# Fitting a nanobody to the phosphocarrier protein HPr

How does a binder grip a surface that is part grease, part exposed backbone and part charge? This site on HPr from Fusibacter sets methionine, leucine and valine beside open loops, a histidine and acidic side chains. A nanobody must cover the nonpolar parts without stranding polar groups away from water.

Target sequence: MEKNLILTAEAGFHARPASIFAKKAMEYSGDVTITFEGKEINGKSVMSILTLGAVCDSAITIKVVGEEEALMMDQLVEIVETMK

Starting nanobody: QVQLQESGGGLVQAGSSLRLACAATGSIGFIWVMGWYRQAPGKQRGMVAIIDSIGGTIYADSVKGRFTISRDNAKNTVYLQMNSLKPEDTATYYCHALVRPGPRSRAPVGQYWGQGTQVTVSS

Backbone model:
């Protein structure tokens, strides 16, 4: 399943939220990917997330594929929507 | 154009400490992220520690509690304090930076690597 989000964190998808996101995604047995402006990266990799360079107000797409993907998506969306 | 220069590597005994430094020079702009990666012969380059522009840090599990990354924005320099060194820490350590023209720029980030500094830990 896919979901489109707007980053609201002033510093964008910086190291702390990238670490939190990747750590949660690593708990998931299925696939987690993030797409920004045509670049698709592994959402389980902090370095890959940081290379997106997604700043405040960036539109990103999260893709989750696997068992209980709706539950994982809800958890990842919460991280993005509450990141500072 | 950004250049990264590492320093502080060397040969030490297990249990020793080293402090690495990486200075950024050139047309730097805004340094979004700086960090340290390491690579031993025959292995893939792996993240050691990262520090972002607001002071957030990330460490590899294998170094957590032993290594500390810090940043001096006035000198555009990142440091890695390596304590309680082990033989498995032996590697070439590379400085890495993600740079953009300004803190709110939407331009693609520039990615830069240093040439590396050798750290060798003997048992």
């Amino acid at each position: 399943m896919e979901k489109n989000l707007i980053l609201t964190a002033e510093a964008g998808f910086h190291a702390r939220p990238a670490s939190i996101f990747a750590k949660k995604a690593m708990e998931y047995s299925g696939d987690v990917t993030i797409t920004f402006e045509g670049k698709e990266i592994n959402g389980k990799s902090v370095m890959s997330i940081l290379t997106l360079g997604a700043v405040c107000d960036s539109a990103i797409t999260i893709k989750v594929v696997g068992e209980e993907e709706a539950l994982m998506m809800d958890q990842l969306v919460e991280i993005v929507e509450t990141m500072k | 154009q950004v250049q990264l220069q590492e320093s502080g590597g060397g040969l030490v005994q297990a249990g020793s400490s080293l402090r690495l430094a990486c200075a950024a020079t050139g047309s730097i702009g805004f340094i979004w992220v700086m960090g340290w990666y390491r690579q031993a012969p025959g292995k893939q380059r792996g993240m050691v520690a990262i520090i972002d522009s607001i002071g957030g840090t990330i460490y590899a599990d294998s170094v957590k509690g032993r290594f500390t990354i810090s940043r001096d924005n006035a000198k555009n320099t990142v440091y890695l304090q390596m304590n309680s060194l082990k033989p498995e820490d032996t590697a070439t350590y590379y400085c890495h930076a993600l740079v953009r023209p300004g803190p709110r720029s939407r331009a693609p980030v520039g990615q830069y690597w240093g040439q590396g500094t050798q750290v060798t830990v003997s048992s």

All structures and outcomes here are computational predictions, not measurements. Numbering is sequential along each chain, and CDR1 to CDR3 are the nanobody's binding loops. Each candidate alters the baseline, the best nanobody so far, and is carried forward only where stated.

## Phenylalanine in place of Gly56

Gly56 in CDR2 only grazes the target's Ala15. Is phenylalanine here predicted to outperform the baseline?

Result: No, the two are on par. The ring rests on HPr's Ala15 and Arg16, but the binder's Ile54 leaves the target's Ala11, perhaps cancelling the gain.

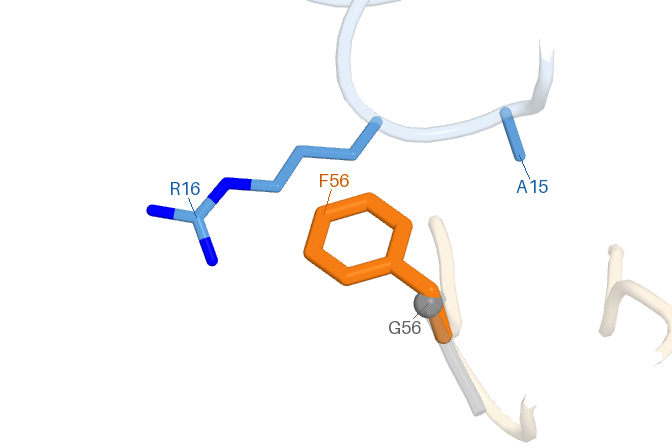
Phenylalanine in place of Gly56 near HPr's Ala15 and Arg16, with the old side chain gray, the new one orange and target residues blue. Each close-up shows one of several predicted models, with close polar atoms joined by dashes; the text counts only contacts that most of the models share.

## Lysine in place of Arg100

Arg100 in CDR3 lies against the target's Gly53 and hydrogen-bonds to its backbone. Does lysine weaken or strengthen predicted binding?

Result: It strengthens it greatly and becomes the baseline. Lysine keeps the hydrogen bond, and the binder's Trp32 gains one to HPr's Leu50 backbone. Although some packing is lost, the slimmer cation may let neighboring loops settle better.

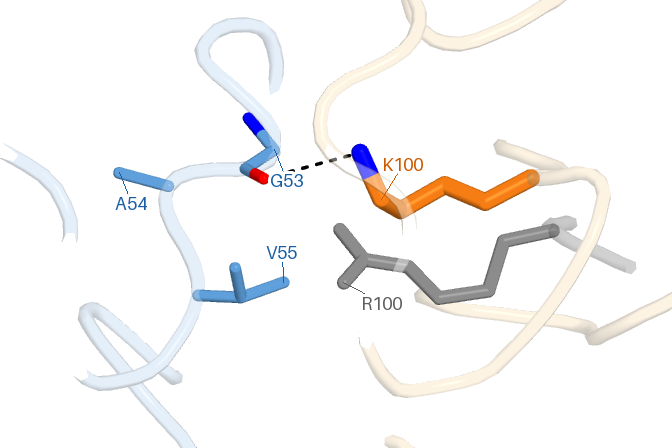
Lysine in place of Arg100, with HPr's Gly53, Ala54 and Val55.

## Methionine in place of Ile50

Ile50 in CDR2 brushes HPr's Ala15, Met47 and Leu50. In which direction does methionine push predicted binding?

Result: It stays about level. The flexible chain packs against the target's Leu50, but one nonpolar residue apparently serves as well as the other.

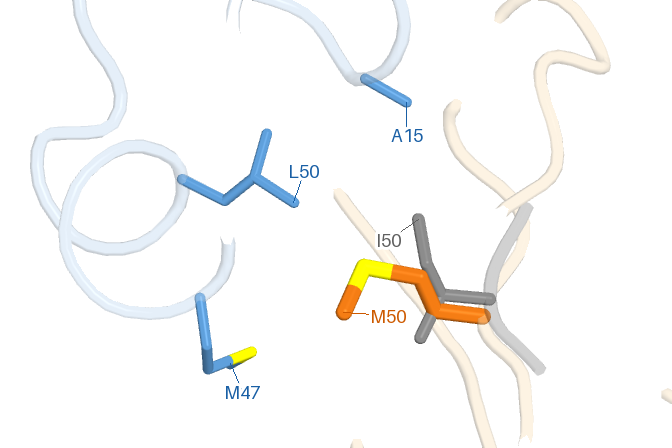
Methionine in place of Ile50, with HPr's Ala15, Met47 and Leu50.

## Glutamine in place of Asp52

Asp52 in CDR2 hydrogen-bonds to the target's His14 and to the backbone of Ala15, which it also leans on. Should we expect glutamine to beat the baseline?

Result: No, it is predicted to do far worse. The Ala15 bond survives, but the His14 bond goes, as do backbone bonds from the binder's Trp32 and Arg106. A short carboxylate probably fits here better than a longer, neutral amide.

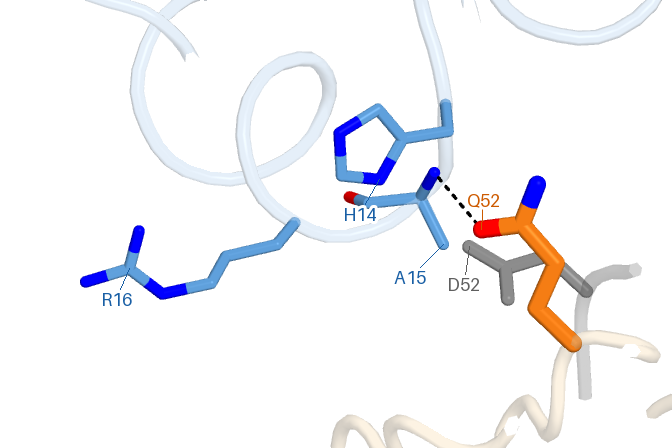
Glutamine in place of Asp52, with HPr's His14, Ala15 and Arg16.

## Threonine in place of Arg104

Arg104 in CDR3 makes only glancing contact with HPr's Val55 and Cys56. Does threonine loosen or tighten the modelled association?

Result: Neither. Threonine just skims the target's Val55, suggesting that little depends on this side chain.

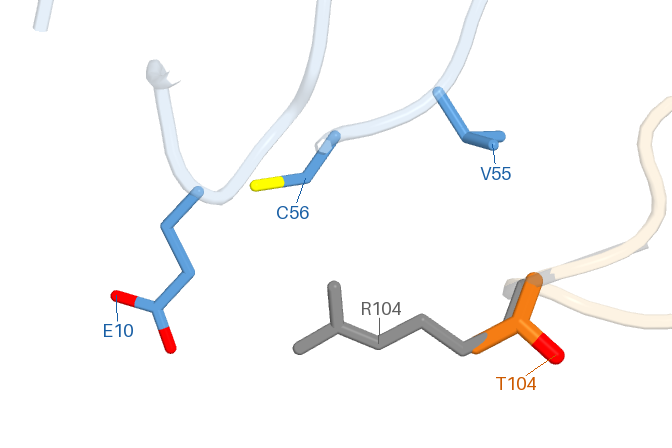
Threonine in place of Arg104, with HPr's Glu10, Val55 and Cys56.

## Lysine in place of Arg106

Arg106 in CDR3 hydrogen-bonds to the backbone of the target's Asp57. Which way does lysine move predicted binding?

Result: Upward, and this candidate becomes the baseline. Lysine keeps the bond and adds packing against HPr's Phe36 and Asp57. Its narrow chain may nestle there more easily than arginine's broad tip.

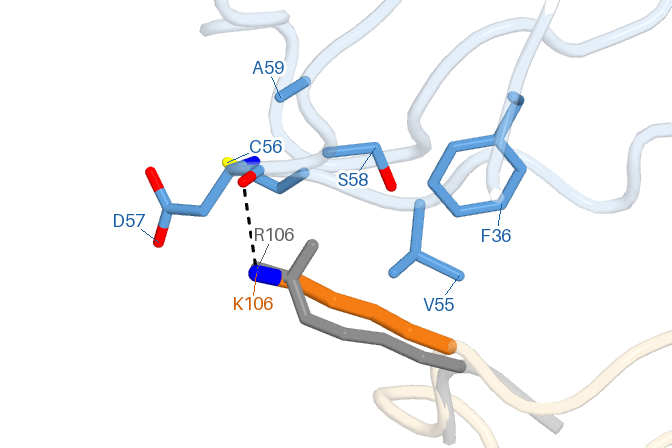
Lysine in place of Arg106, with HPr's Phe36, Val55, Cys56 and Asp57.

## Histidine in place of Arg104

In the current baseline, Arg104 forms a salt bridge with HPr's Asp57. Does histidine come out ahead in the prediction?

Result: No, it is about even. Histidine merely brushes the target's Val55, and the bridge disappears. Water may compete so well for these charges that pairing them is worth little.

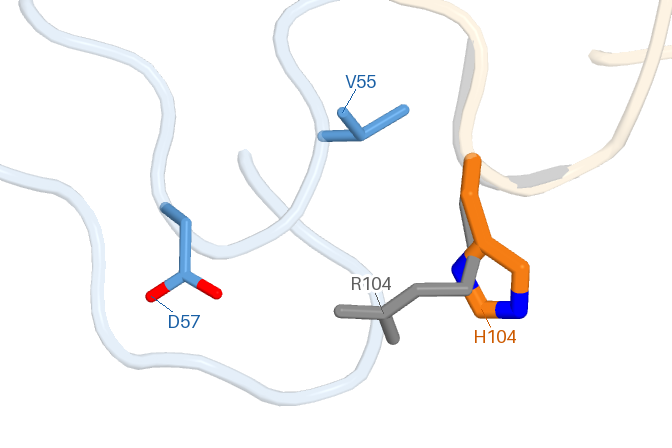
Histidine in place of Arg104, with HPr's Val55 and Asp57.

## Aspartate in place of Lys100

Lys100 sits against the target's Gly53 and hydrogen-bonds to its backbone. Does aspartate weaken or strengthen predicted binding?

Result: It weakens it sharply, and no reliable bound arrangement emerges. A likely reason is that aspartate, unlike lysine or arginine, cannot donate a hydrogen bond to a backbone carbonyl. It also brings negative charge toward an acidic region.

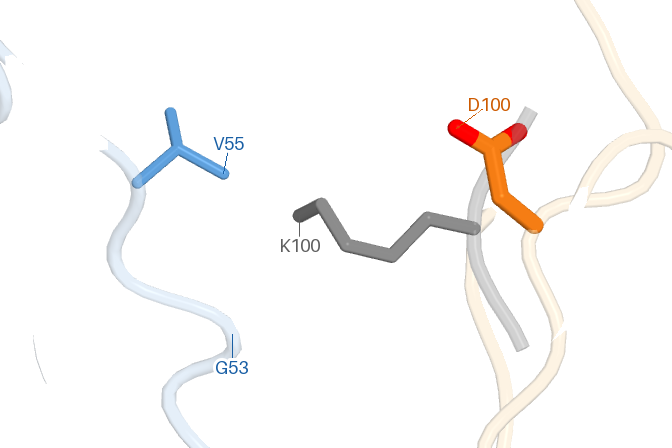
Aspartate in place of Lys100, overlaid on the baseline's pose, with HPr's Gly53 and Val55.

## Valine in place of Ile58

Ile58 in CDR2 rests on HPr's Ala15 and Val46. Where does valine take predicted binding?

Result: Downward. Valine keeps the target's Ala15 and meets Ser19, but loses Val46. Being a carbon shorter, it seems to cover the nonpolar patch less well.

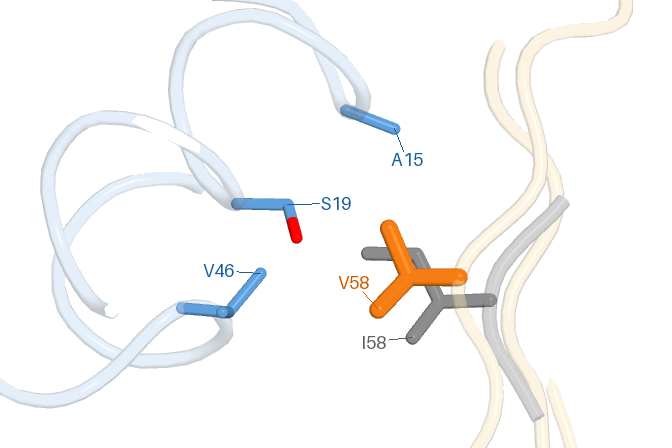
Valine in place of Ile58, with HPr's Ala15, Ser19 and Val46.

## Leucine in place of Gly56

Gly56 still sits at the fringe of the target's Ala15. Is leucine predicted to improve on the baseline?

Result: No, it underperforms. Leucine leans on HPr's Arg16, while the binder's Lys106 stops packing against the target's Asp57. Bulk alone is a poor explanation, since phenylalanine is tolerated on an earlier baseline, and the contacts leave the cause unclear.

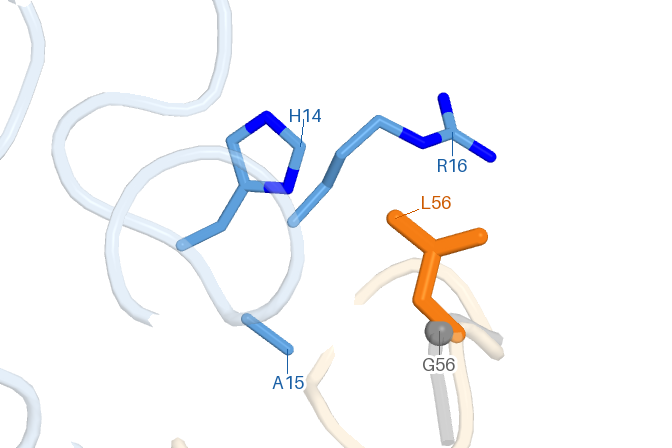
Leucine in place of Gly56, with HPr's His14, Ala15 and Arg16.

## Valine in place of Ile54, threonine in place of Leu98

Ile54 in CDR2 contacts HPr's Ala11 and His14, while Leu98 in CDR3 covers its Leu50 and Thr51. Does this pair weaken or strengthen the modelled association?

Result: It weakens it greatly. Valine keeps both partners, but threonine loses the target's Leu50 and scarcely reaches Thr51. Lost nonpolar cover at position 98 is a plausible cause, though neither substitution is tested alone.

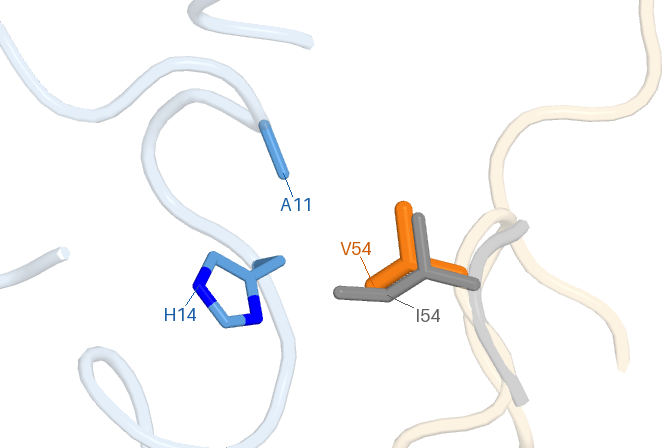
Valine in place of Ile54, with HPr's Ala11 and His14.

## Tyrosine in place of Trp32, arginine in place of Lys106

Trp32 in CDR1 lies across the target's Phe13, Gly53 and Val55 and hydrogen-bonds to its Leu50 backbone. Lys106 packs against HPr's Phe36 and Asp57, bonding to the latter's backbone. In which direction do these substitutions push predicted binding?

Result: Steeply downward. Tyrosine trades tryptophan's contacts for a hydrogen bond to the target's Phe13 backbone. Arginine keeps the Asp57 bond and forms a salt bridge with HPr's Glu37, but gives up lysine's packing. The new polar links apparently cannot repay the lost packing, and both changes may contribute.

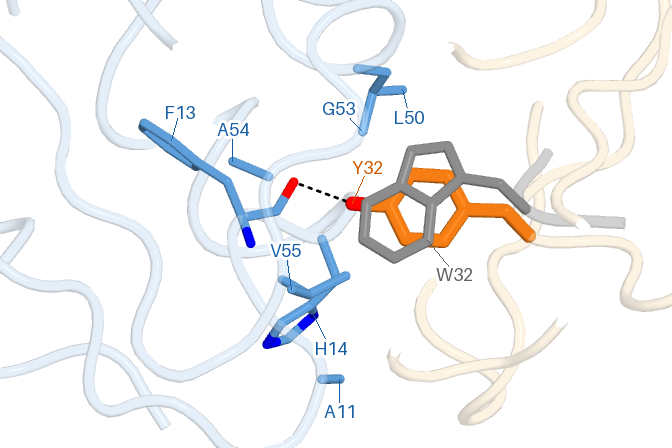
Tyrosine in place of Trp32, with HPr's Phe13, Leu50, Gly53 and Val55.

## Tyrosine in place of Trp32, glycine in place of Val109

Trp32 again starts out touching HPr's Phe13, Leu50, Gly53 and Val55, and Val109 in CDR3 rests on its Thr51. Is this candidate expected to outperform the baseline?

Result: No, it falls far short, with no dependable model of the complex. Glycine removes a nonpolar side chain and may loosen the loop, but its effect cannot be separated from tyrosine's.

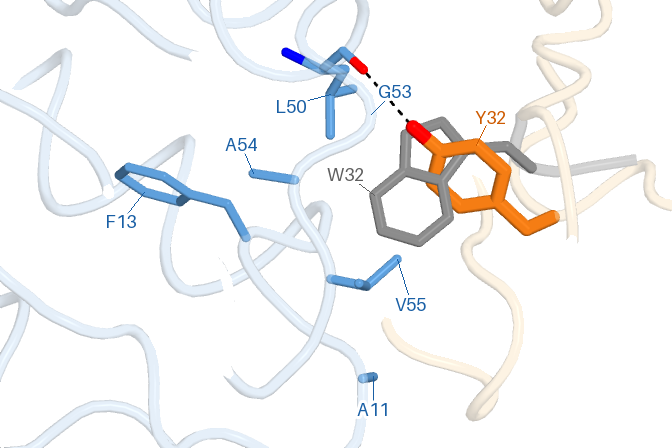
Tyrosine in place of Trp32, with HPr's Ala11, Phe13, Leu50, Gly53 and Val55.

## Lysine in place of Pro103

Pro103 in CDR3 hardly reaches the target's Val55. Does lysine weaken or strengthen predicted binding?

Result: It does neither. Lysine stays just as distant, so its charge presumably faces water.

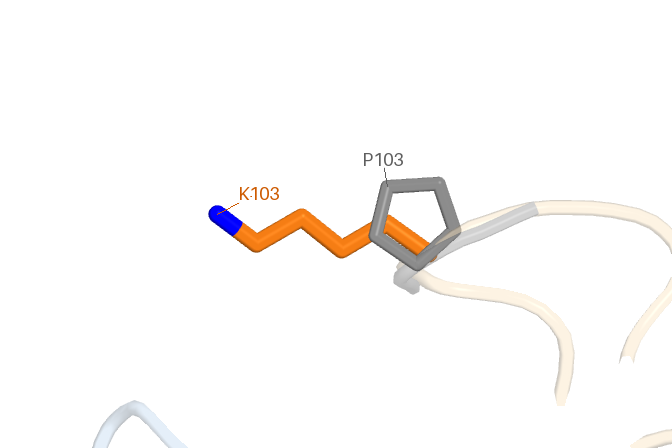
Lysine in place of Pro103, with no target residue close enough to draw.

## Asparagine in place of Ser105

Ser105 in CDR3 skims HPr's Gly53 and Val55. Which way does asparagine shift predicted binding?

Result: It stays put. Asparagine only grazes the target's Val55, consistent with a tolerant stretch of loop.

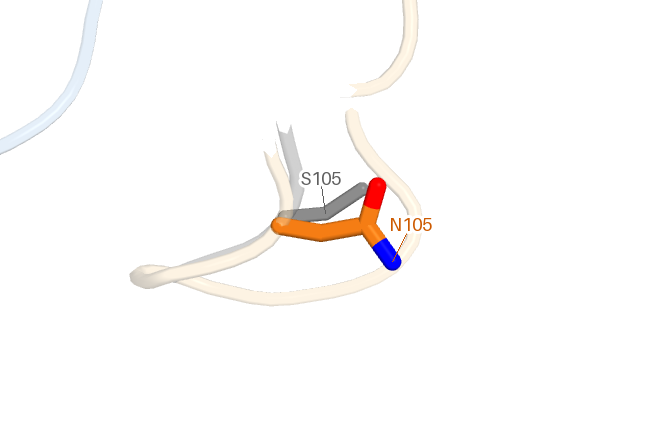
Asparagine in place of Ser105, with no target residue close enough to draw.

## Phenylalanine in place of Gln111

Gln111 in CDR3 lightly touches the target's Lys39 and Thr51. Is phenylalanine predicted to surpass the baseline?

Result: No, it does far worse, and the nanobody cannot be placed reliably. Such faint contacts do not explain the drop, though a rigid ring might disturb the loop's shape.

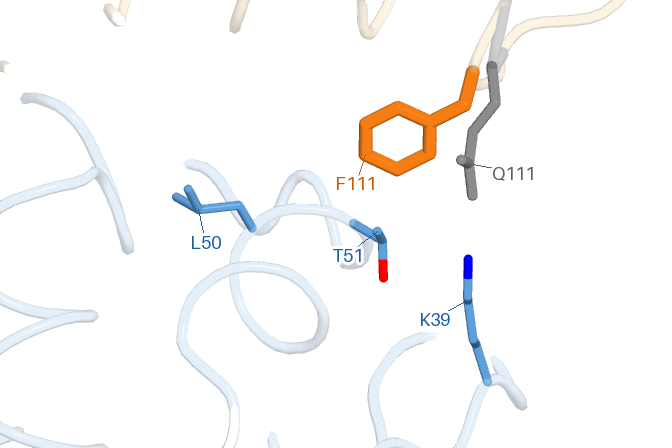
Phenylalanine in place of Gln111, overlaid on the baseline's pose, with HPr's Lys39, Leu50 and Thr51.

## Valine in place of Trp32, methionine in place of Ile50

Trp32 spans HPr's Phe13, Gly53 and Val55 and bonds to its Leu50 backbone, while Ile50 now contacts its Met47. Does this pair loosen or tighten the modelled association?

Result: It tightens it greatly and becomes the baseline. Valine keeps the target's Gly53 and Val55, and both methionine and the binder's Ile58 cover the target's Met47 and Leu50. Lys100 gains a salt bridge to HPr's Glu37, while the binder's Asp52 loses its hydrogen bond to His14.

A smaller residue at 32 may let the nanobody reseat itself. Methionine alone is neutral on an earlier baseline, which points toward valine, but the two may cooperate.

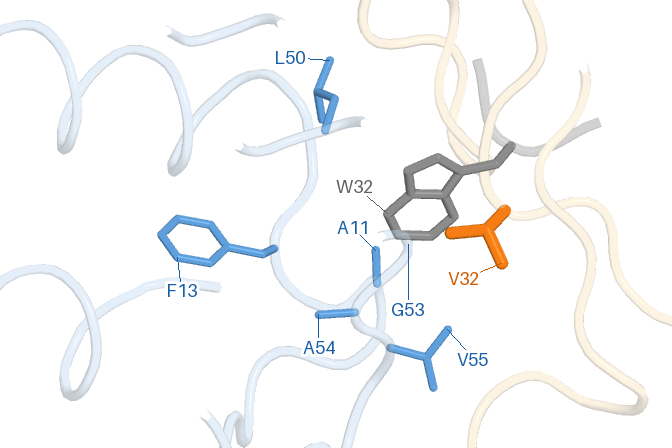
Valine in place of Trp32, with HPr's Phe13, Leu50, Gly53 and Val55.

## Leucine in place of Val32

Val32 fits against the target's Gly53 and Val55. In which direction does leucine push predicted binding?

Result: Sharply downward. Leucine only brushes those residues, and HPr's Glu37 loses both its salt bridge with Lys100 and a hydrogen bond with the binder's Val109 backbone. This arrangement seems to depend on valine's compact shape.

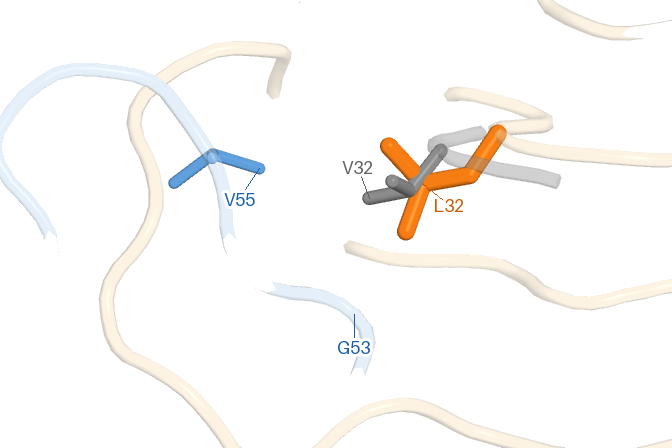
Leucine in place of Val32, with HPr's Gly53 and Val55.

## What this target wants from a binder

The best design carries Val32, Met50, Lys100 and Lys106. It is predicted to bind far better than the start, with a confidently modelled interface.

Final nanobody: QVQLQESGGGLVQAGSSLRLACAATGSIGFIVVMGWYRQAPGKQRGMVAMIDSIGGTIYADSVKGRFTISRDNAKNTVYLQMNSLKPEDTATYYCHALVKPGPRSKAPVGQYWGQGTQVTVSS

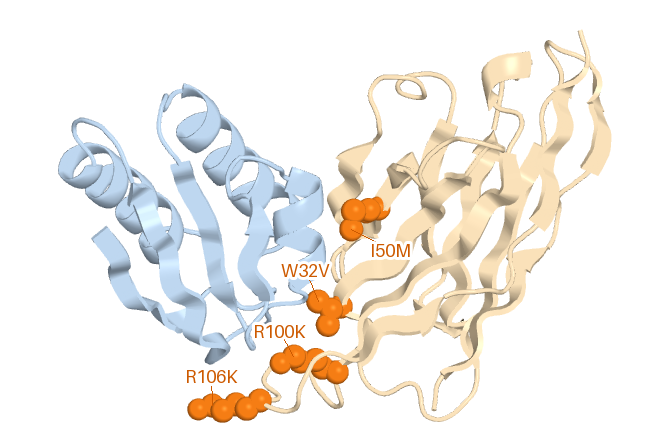
The final complex, with HPr pale blue, the nanobody pale orange and side chains that differ from the start as orange spheres.

The predictions favor nonpolar cover for HPr's Val46, Met47, Leu50 and Thr51, supplied by the binder's Met50, Ile58, Leu98 and framework Met47. Beside Met50, they favor compact valine at 32, facing the target's Gly53 and Val55. Ile54 covers the target's Ala11 and His14, and short, acidic Asp52 bonds to its Ala15 backbone.

In CDR3, they favor lysine at 100, which pairs with HPr's Glu37, as does the binder's Val109 backbone. Lysine is also preferred at 106, although it makes no clear contact in the final model. Positions 103 to 105 tolerate the changes tried, even at the cost of a salt bridge.

The predictions argue against aspartate at 100, glutamine at 52, valine at 58, leucine at 32 or 56, and phenylalanine at 111. Tyrosine at 32, valine at 54, threonine at 98 and glycine at 109 are suspect, but appear only in pairs. Overall, they favor close-fitting nonpolar side chains and well-placed lysines over added bulk.